# Substitutions in a minibinder against a PTS glucose-subfamily IIA component

A histidine on a β-strand, with a second histidine in a nearby loop, marks this largely nonpolar site on the IIA component of a glucose-subfamily phosphotransferase system (PTS) from Erysipelotrichales. All structures and binding outcomes here were predicted by computer, and none was measured.

Target: MPERVNIMFVKLRKKKQMHMNAVVSGEQLPAENIKDEIFAQQLLGKTFAIKPQDDMITAPVSGTLEVLYPTGHAFAIRMENGAGVLVHIGIDTVSLKGKGFQIFCKQGDKVKQDQPIVRCNVENLVAEGYDMTVMMIVTQLPADAKDVSFISKRNISQGDAVGTFV

Starting binder, 69 residues: DEEFRRMIERMADKELGDLILDLAKEIVNEDKYSPEEHERLIRLAVIARKEMKARKASGDVRTKSRAAQ

The two are predicted to dock like this:
Amino acid sequence: MPERVNIMFVKLRKKKQMHMNAVVSGEQLPAENIKDEIFAQQLLGKTFAIKPQDDMITAPVSGTLEVLYPTGHAFAIRMENGAGVLVHIGIDTVSLKGKGFQIFCKQGDKVKQDQPIVRCNVENLVAEGYDMTVMMIVTQLPADAKDVSFISKRNISQGDAVGTFV
Amino acid sequence: DEEFRRMIERMADKELGDLILDLAKEIVNEDKYSPEEHERLIRLAVIARKEMKARKASGDVRTKSRAAQ
């Protein structure tokens, strides 16, 4: 009996982790309005975009931080169910070469949903002329899902559930 | 890009999914590549995603790679 109960609790935990949380507080931007055609056309995967109103960027899902660029402008998490989620912070922000970014993790780390990953000086970088739109991109679906469903909501709070695999 | 299409046709779904993620990772590593190389990476990612979408639409599940043939 304990083994069946333990298996049930593991399955319940995995089901709870199938939602994706907002990585930053801000205003949702429809993907087609992103000012970069690669992201606007969702060429890398279905995309949830936020115009940020805060500096801290958190993990949208729990998993392994398979990619964390030393510039801090992008990172990717592999979920235990095989899904891949990429977070790209701003447009052309790789050109900053890490200026205005502070990194709290390292590539290969296991991270929990809502864990701080990168802090960026959003207000200062916007004042310098950067578009700081934050994009959460589902680059790979888990084997048992056919799509991603994102909410439509004007104001987003960091940690809000914004997406599910369907 | 015909060689790439033939290569990914032989891939299992897991391998193709891993490749799609790897291409996305390289595409956002924007300083690493010339503009021409960057455009090629995007084309490859689009081709790979179209193949995966086609498999899901037709119910064609490929659990084994044919690259060993």

Each mutant was compared with the parent sequence, the best design up to that point. Substitutions always refer to the binder, which began with no reliably modelled position on the target.

## D18N

D18N left predicted binding about the same. It removed a negative charge from helix 2 while keeping the side chain's size, but neither version docked convincingly, and the parent sequence was kept.

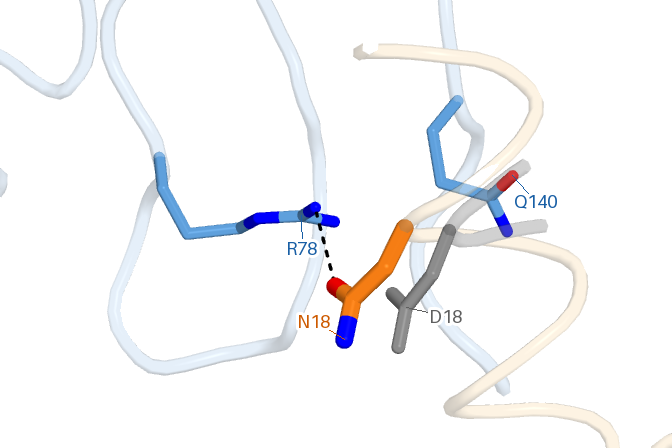
D18N near target Arg78 and Gln140, with the old side chain gray, the new one orange and target residues blue. Throughout, dashed lines are the polar contacts of just the one model drawn; the text goes by what most predictions agree on, which may be fewer bonds.

## D31L and R49S

D31L with R49S gave a poorer predicted binder. A loop carboxylate became hydrophobic and helix 3 lost a long, positive side chain. With no dependable complex before or after, contacts could not explain the drop.

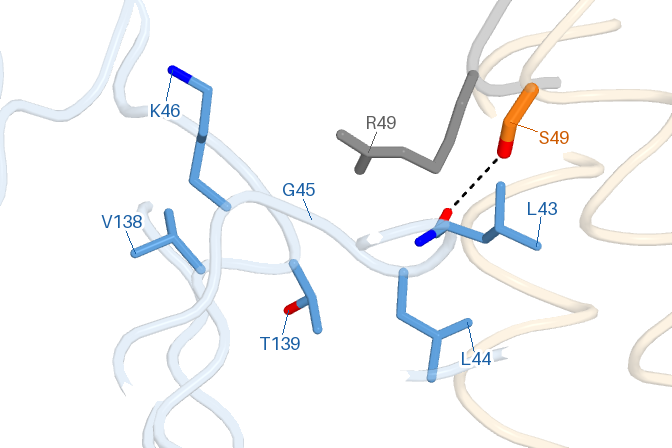
R49S with target Leu43, Leu44, Gly45 and Thr139.

## G17F, V28I and H38F

The modelled interaction got weaker with G17F, V28I and H38F. All added hydrophobic bulk, the first two on helix 2 and the last on helix 3, yet the binder's placement remained uncertain.

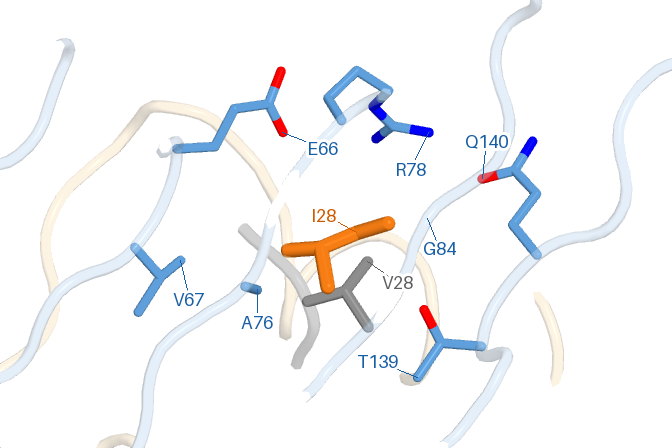
V28I with target Glu66, Val67, Ala76 and Arg78, the old binder laid onto the new pose.

## A24E

A24E was predicted to diminish binding. It replaced a methyl group on helix 2 with a longer, acidic side chain, though no trustworthy pose showed why that mattered.

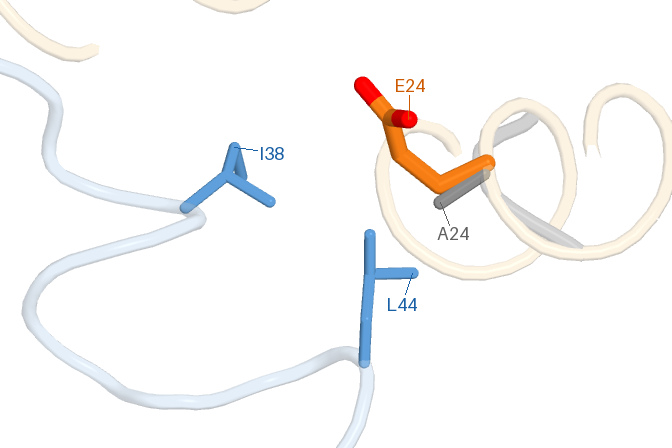
A24E with target Ile38 and Leu44, the old binder laid onto the new pose.

## V28M

V28M also made a poorer predicted binder. Flexible methionine in place of compact, branched valine did not settle helix 2 on the target, and the starting design remained the parent sequence.

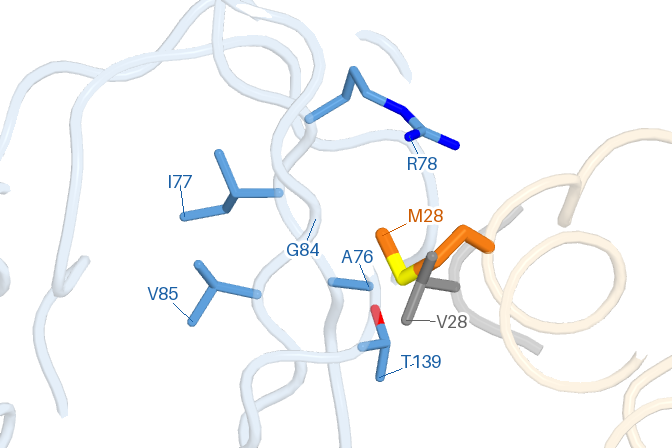
V28M with target Ala76, Arg78 and Thr139, the old binder laid onto the new pose.

## D18N and H38R

Together, D18N and H38R made the modelled interaction stronger. A credible complex appeared, in which binder Asn18 hydrogen-bonded to target Arg78, while binder Arg38, on helix 3, only grazed target Ile38. Since D18N alone had made little difference, H38R evidently contributed, by itself or in combination, although its slight contact did not explain how. This mutant became the parent sequence.

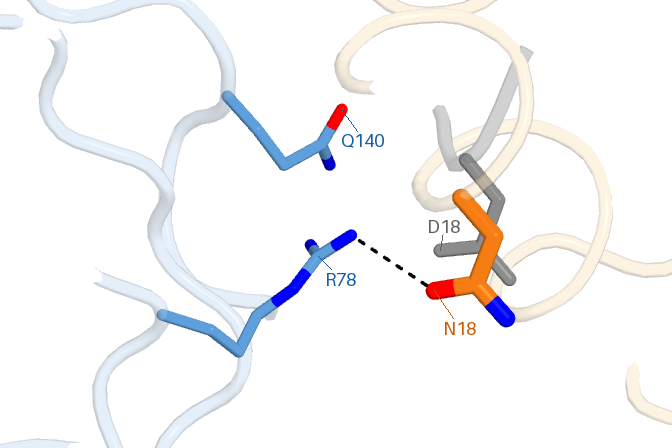
D18N with target Arg78 and Gln140.

## K25R and N29V

K25R with N29V was predicted to diminish binding sharply. Binder Lys25, on helix 2, had rested against target Val67 and made a backbone hydrogen bond with target Tyr69, against which the binder's loop residue Asn29 also lay. The mutant no longer docked reliably. Either the broader arginine tip or the branched, nonpolar valine may have disturbed this patch.

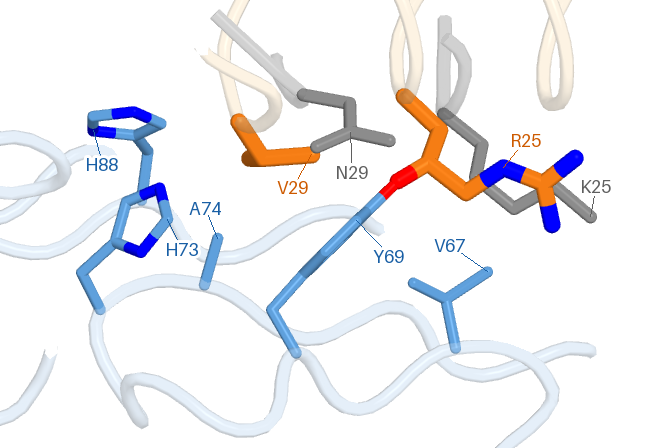
K25R and N29V with target Val67, Tyr69 and His73.

## A24L

With A24L, the modelled interaction got weaker and the pose became uncertain. Binder Ala24 had sat against target Thr139. Leucine and, earlier, glutamate both fared worse than alanine despite their different polarity, suggesting that space here was limited.

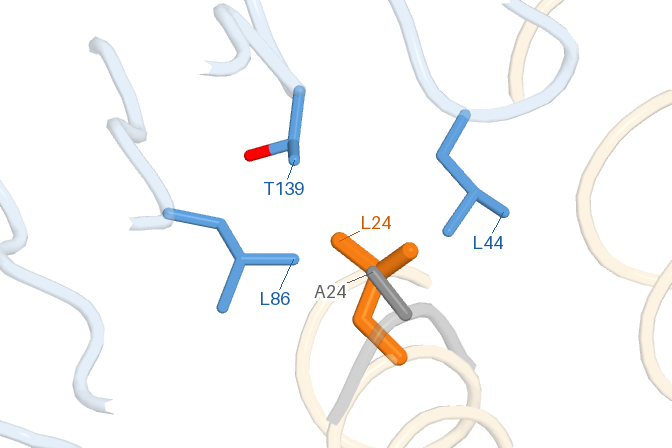
A24L with target Leu44, Leu86 and Thr139.

## I20F, E30N and R38W

I20F, E30N and R38W produced a much poorer predicted binder, with no settled pose. Binder Ile20 had only brushed target Thr139 and Gln140, and binder Arg38 target Ile38. The binder's loop residue Glu30 had hydrogen-bonded to target His88 and leaned on target Val94. Shorter, neutral asparagine might have missed that bond, but the new aromatic rings could also have been responsible.

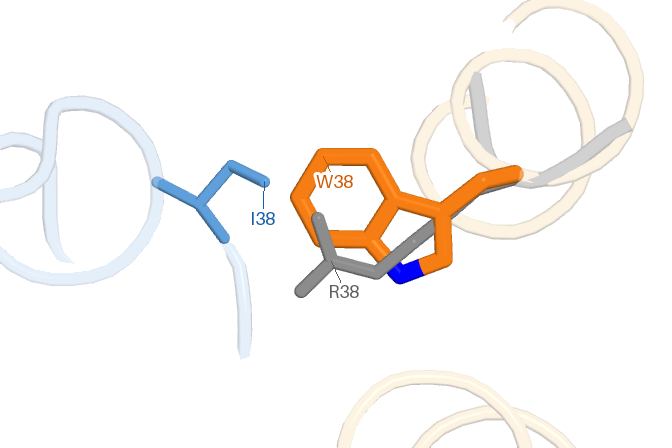
R38W with target Ile38, the mutant laid onto the earlier design's pose.

## N29S and R38V

Predicted binding fell steeply with N29S and R38V, and docking became unreliable. Serine offered less surface than binder Asn29 had laid against target Tyr69, while valine removed the arginine that had arrived with the first credible complex. Their effects could not be separated.

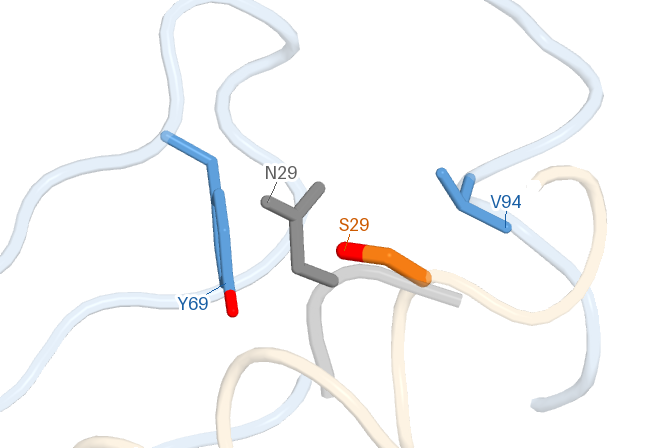
N29S with target Tyr69 and Val94.

## V28L

V28L alone made the modelled interaction far weaker. Binder Val28 had nestled against target Tyr69, Leu86 and His88, its backbone hydrogen-bonded to target His73, whereas the leucine mutant found no dependable position. Like methionine before it, leucine reaches farther than valine, so this spot probably needed a short side chain as well as a nonpolar one.

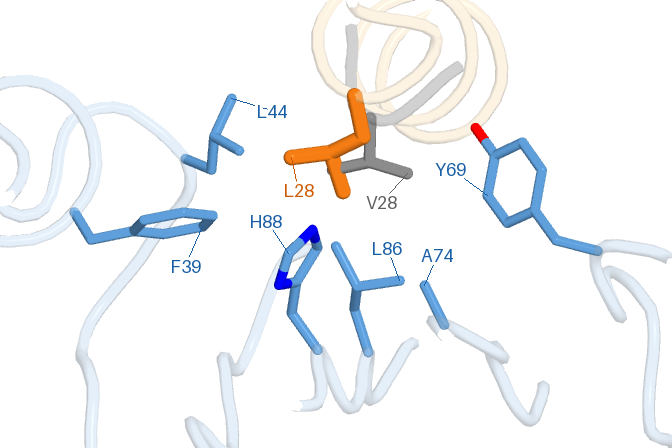
V28L with target Phe39, Tyr69, Leu86 and His88.

## R38F and I42S

R38F with I42S was predicted to diminish binding greatly, leaving the complex ill-defined. On helix 3, binder Ile42 had covered target Ile38 and Leu43, a greasy patch that small, polar serine would be expected to suit poorly. Losing binder Arg38 may also have counted.

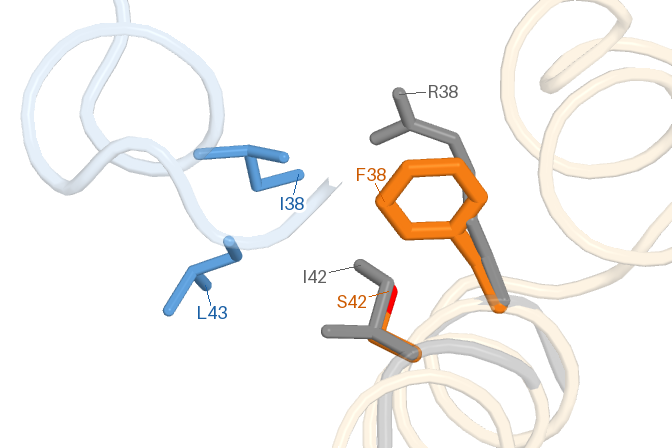
I42S and R38F with target Ile38 and Leu43, the mutant laid onto the earlier design's pose.

## N18D, E30K and V46M

The mutant carrying N18D, E30K and V46M was a far poorer predicted binder. It changed the binder's hydrogen-bond partners for target Arg78 and His88, and lengthened binder Val46, which had lain against target Leu43. No reliable pose remained. Lysine cannot accept a hydrogen bond as glutamate can, making the charge reversal a plausible but unproven cause.

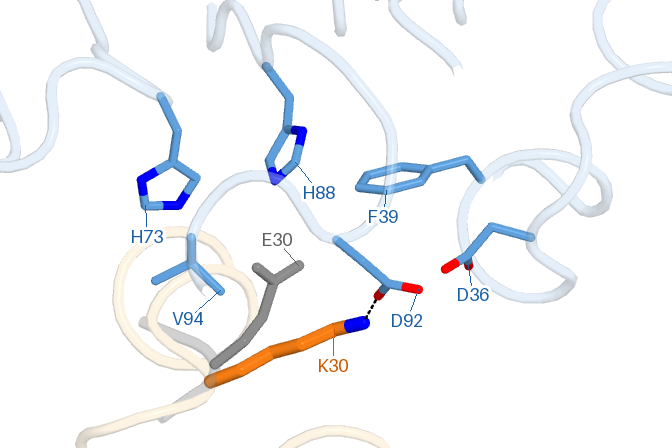
E30K with target His73, His88, Asp92 and Val94.

## L21F

L21F was predicted to boost binding greatly. Binder Leu21, on helix 2, had rested only on target Arg78, while phenylalanine also reached target Ala76 and Gly84. Such small strand residues likely left a shallow hollow that a flat ring filled well. Elsewhere, binder Lys25 gained packing against target Ala76 and binder Glu30 against target His88, while binder Val28 lost touch with target Tyr69. The mutant became the parent sequence.

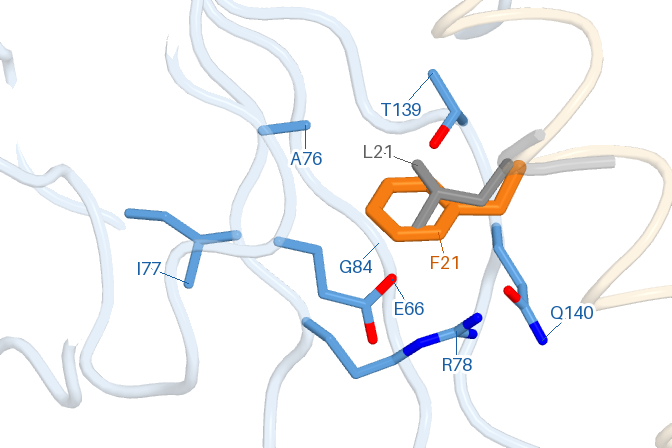
L21F with target Ala76, Arg78 and Gly84.

## G17S, F21L and R38A

The modelled interaction got much weaker with G17S, F21L and R38A. Reverting to leucine removed the ring that had just proved useful. Leucine had supported a credible pose before, however, and this mutant had none. That suggested an added cost from losing binder Arg38 or from enlarging binder Gly17, which had skimmed target Gln140.

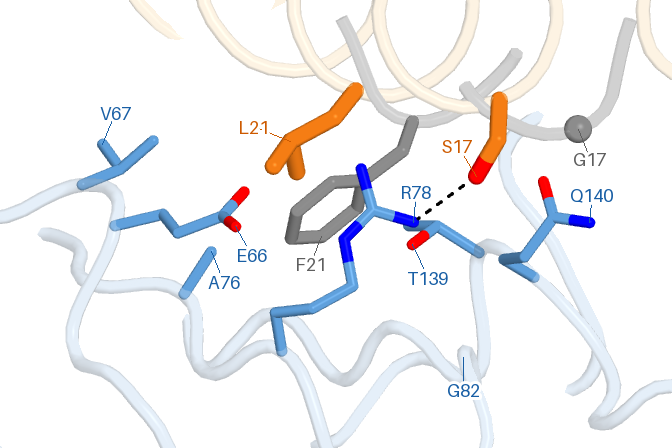
F21L and G17S with target Ala76, Arg78 and Gln140.

## F21W

F21W left the modelled interaction essentially unchanged. Tryptophan kept the phenylalanine's contacts, spread onto target Glu66, Ile77, Val85 and Thr139, and hydrogen-bonded to that glutamate. Binder Arg49 also gained a hydrogen bond to the backbone of target Thr139. The extra contacts brought no clear benefit, perhaps because the smaller ring already filled the useful space, and binder Phe21 stayed.

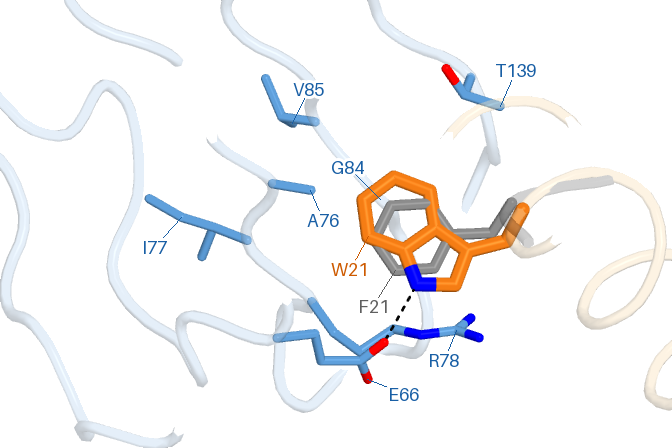
F21W with target Glu66, Ala76, Arg78 and Thr139.

## I42L

I42L made little difference to predicted binding. In this parent sequence, binder Ile42 lay against target Ile38, and leucine reached target Leu43 as well. The patch seemed to accept either branching pattern, and isoleucine was retained.

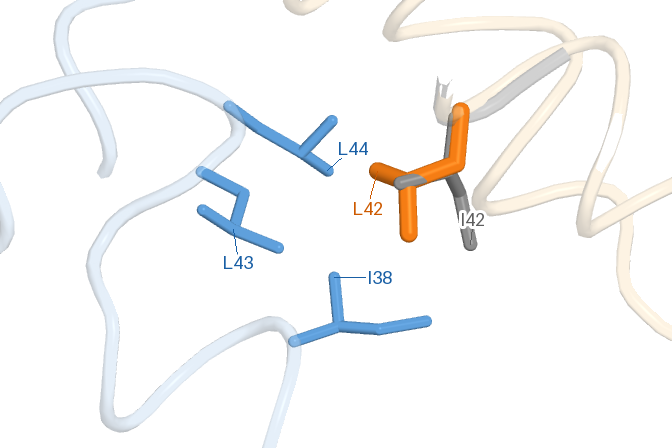
I42L with target Ile38, Leu43 and Leu44.

## I20Q, K25A and I27V

I20Q, K25A and I27V, all on helix 2, gave a better predicted binder and were carried forward. Binder Gln20 grazed target Thr139 as isoleucine had, and binder Val27 kept the contact with target Leu44. Binder Ala25 gave up the lysine's salt bridge to target Glu66 and its packing on target Ala76, but retained the target Val67 contact and the backbone hydrogen bond with target Tyr69.

Binder Phe21 now reached target Ile77 and binder Arg49 met target Gly45, while binder Glu30 lost its packing on target His88. Trimming side chains may have let the helix seat better, but no single substitution could be credited.

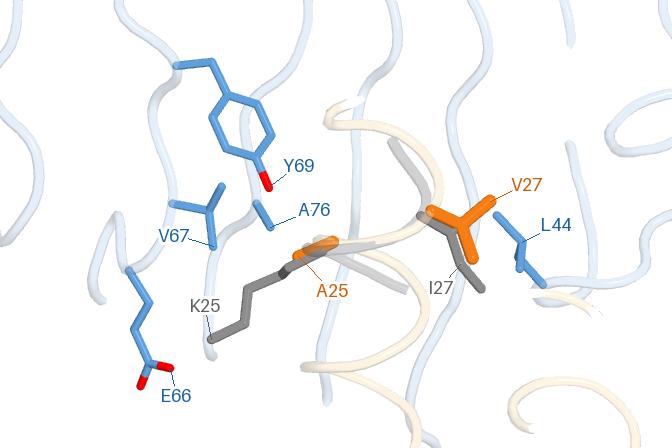
K25A and I27V with target Leu44, Glu66, Val67 and Tyr69.

## The resulting design

The best design carried D18N, I20Q, L21F, K25A, I27V and H38R. It was a far better predicted binder than the start, with a confidently modelled interface.

Final binder: DEEFRRMIERMADKELGNLQFDLAAEVVNEDKYSPEERERLIRLAVIARKEMKARKASGDVRTKSRAAQ

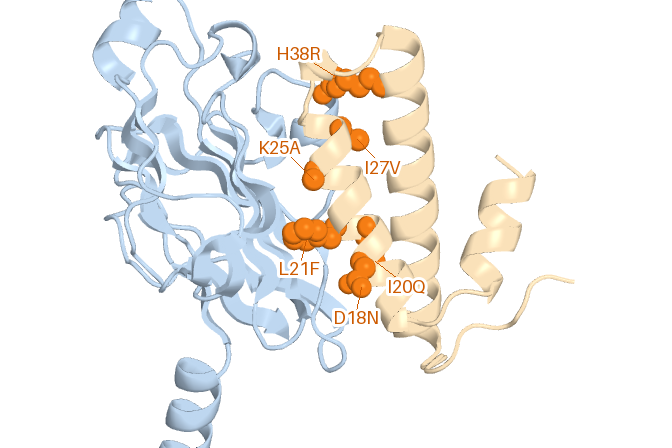
The final complex, target pale blue and binder pale orange, with side chains that differ from the start as orange spheres.

## What the predictions favored

The predictions favored binder helix 2 lying across the target's strands, with an aromatic ring at position 21 over target Ala76, Arg78 and Gly84. Phenylalanine was enough. Compact side chains suited the rest of this face: binder Ala24 against target Leu44 and Thr139, binder Val28 against target Phe39, Leu86 and His88, and, with less direct evidence, binder Ala25 and Val27.

Polar contacts flanked this core in the final model. Binder Asn18 hydrogen-bonded to target Arg78 and Gln140, and binder Glu30 to target His73 and His88. From helix 3, the binder's hydrophobic Ile42 and Val46 covered target Ile38 and Leu43, with leucine equally acceptable at 42, while binder Lys56 hydrogen-bonded to the backbone of target Pro142 and Ala145.

The clearest thing to avoid was extra bulk at binder positions 24 and 28. Replacing binder Asn29, Glu30 or Arg38 also accompanied large predicted losses, but always alongside other substitutions, so the case for keeping them was less certain.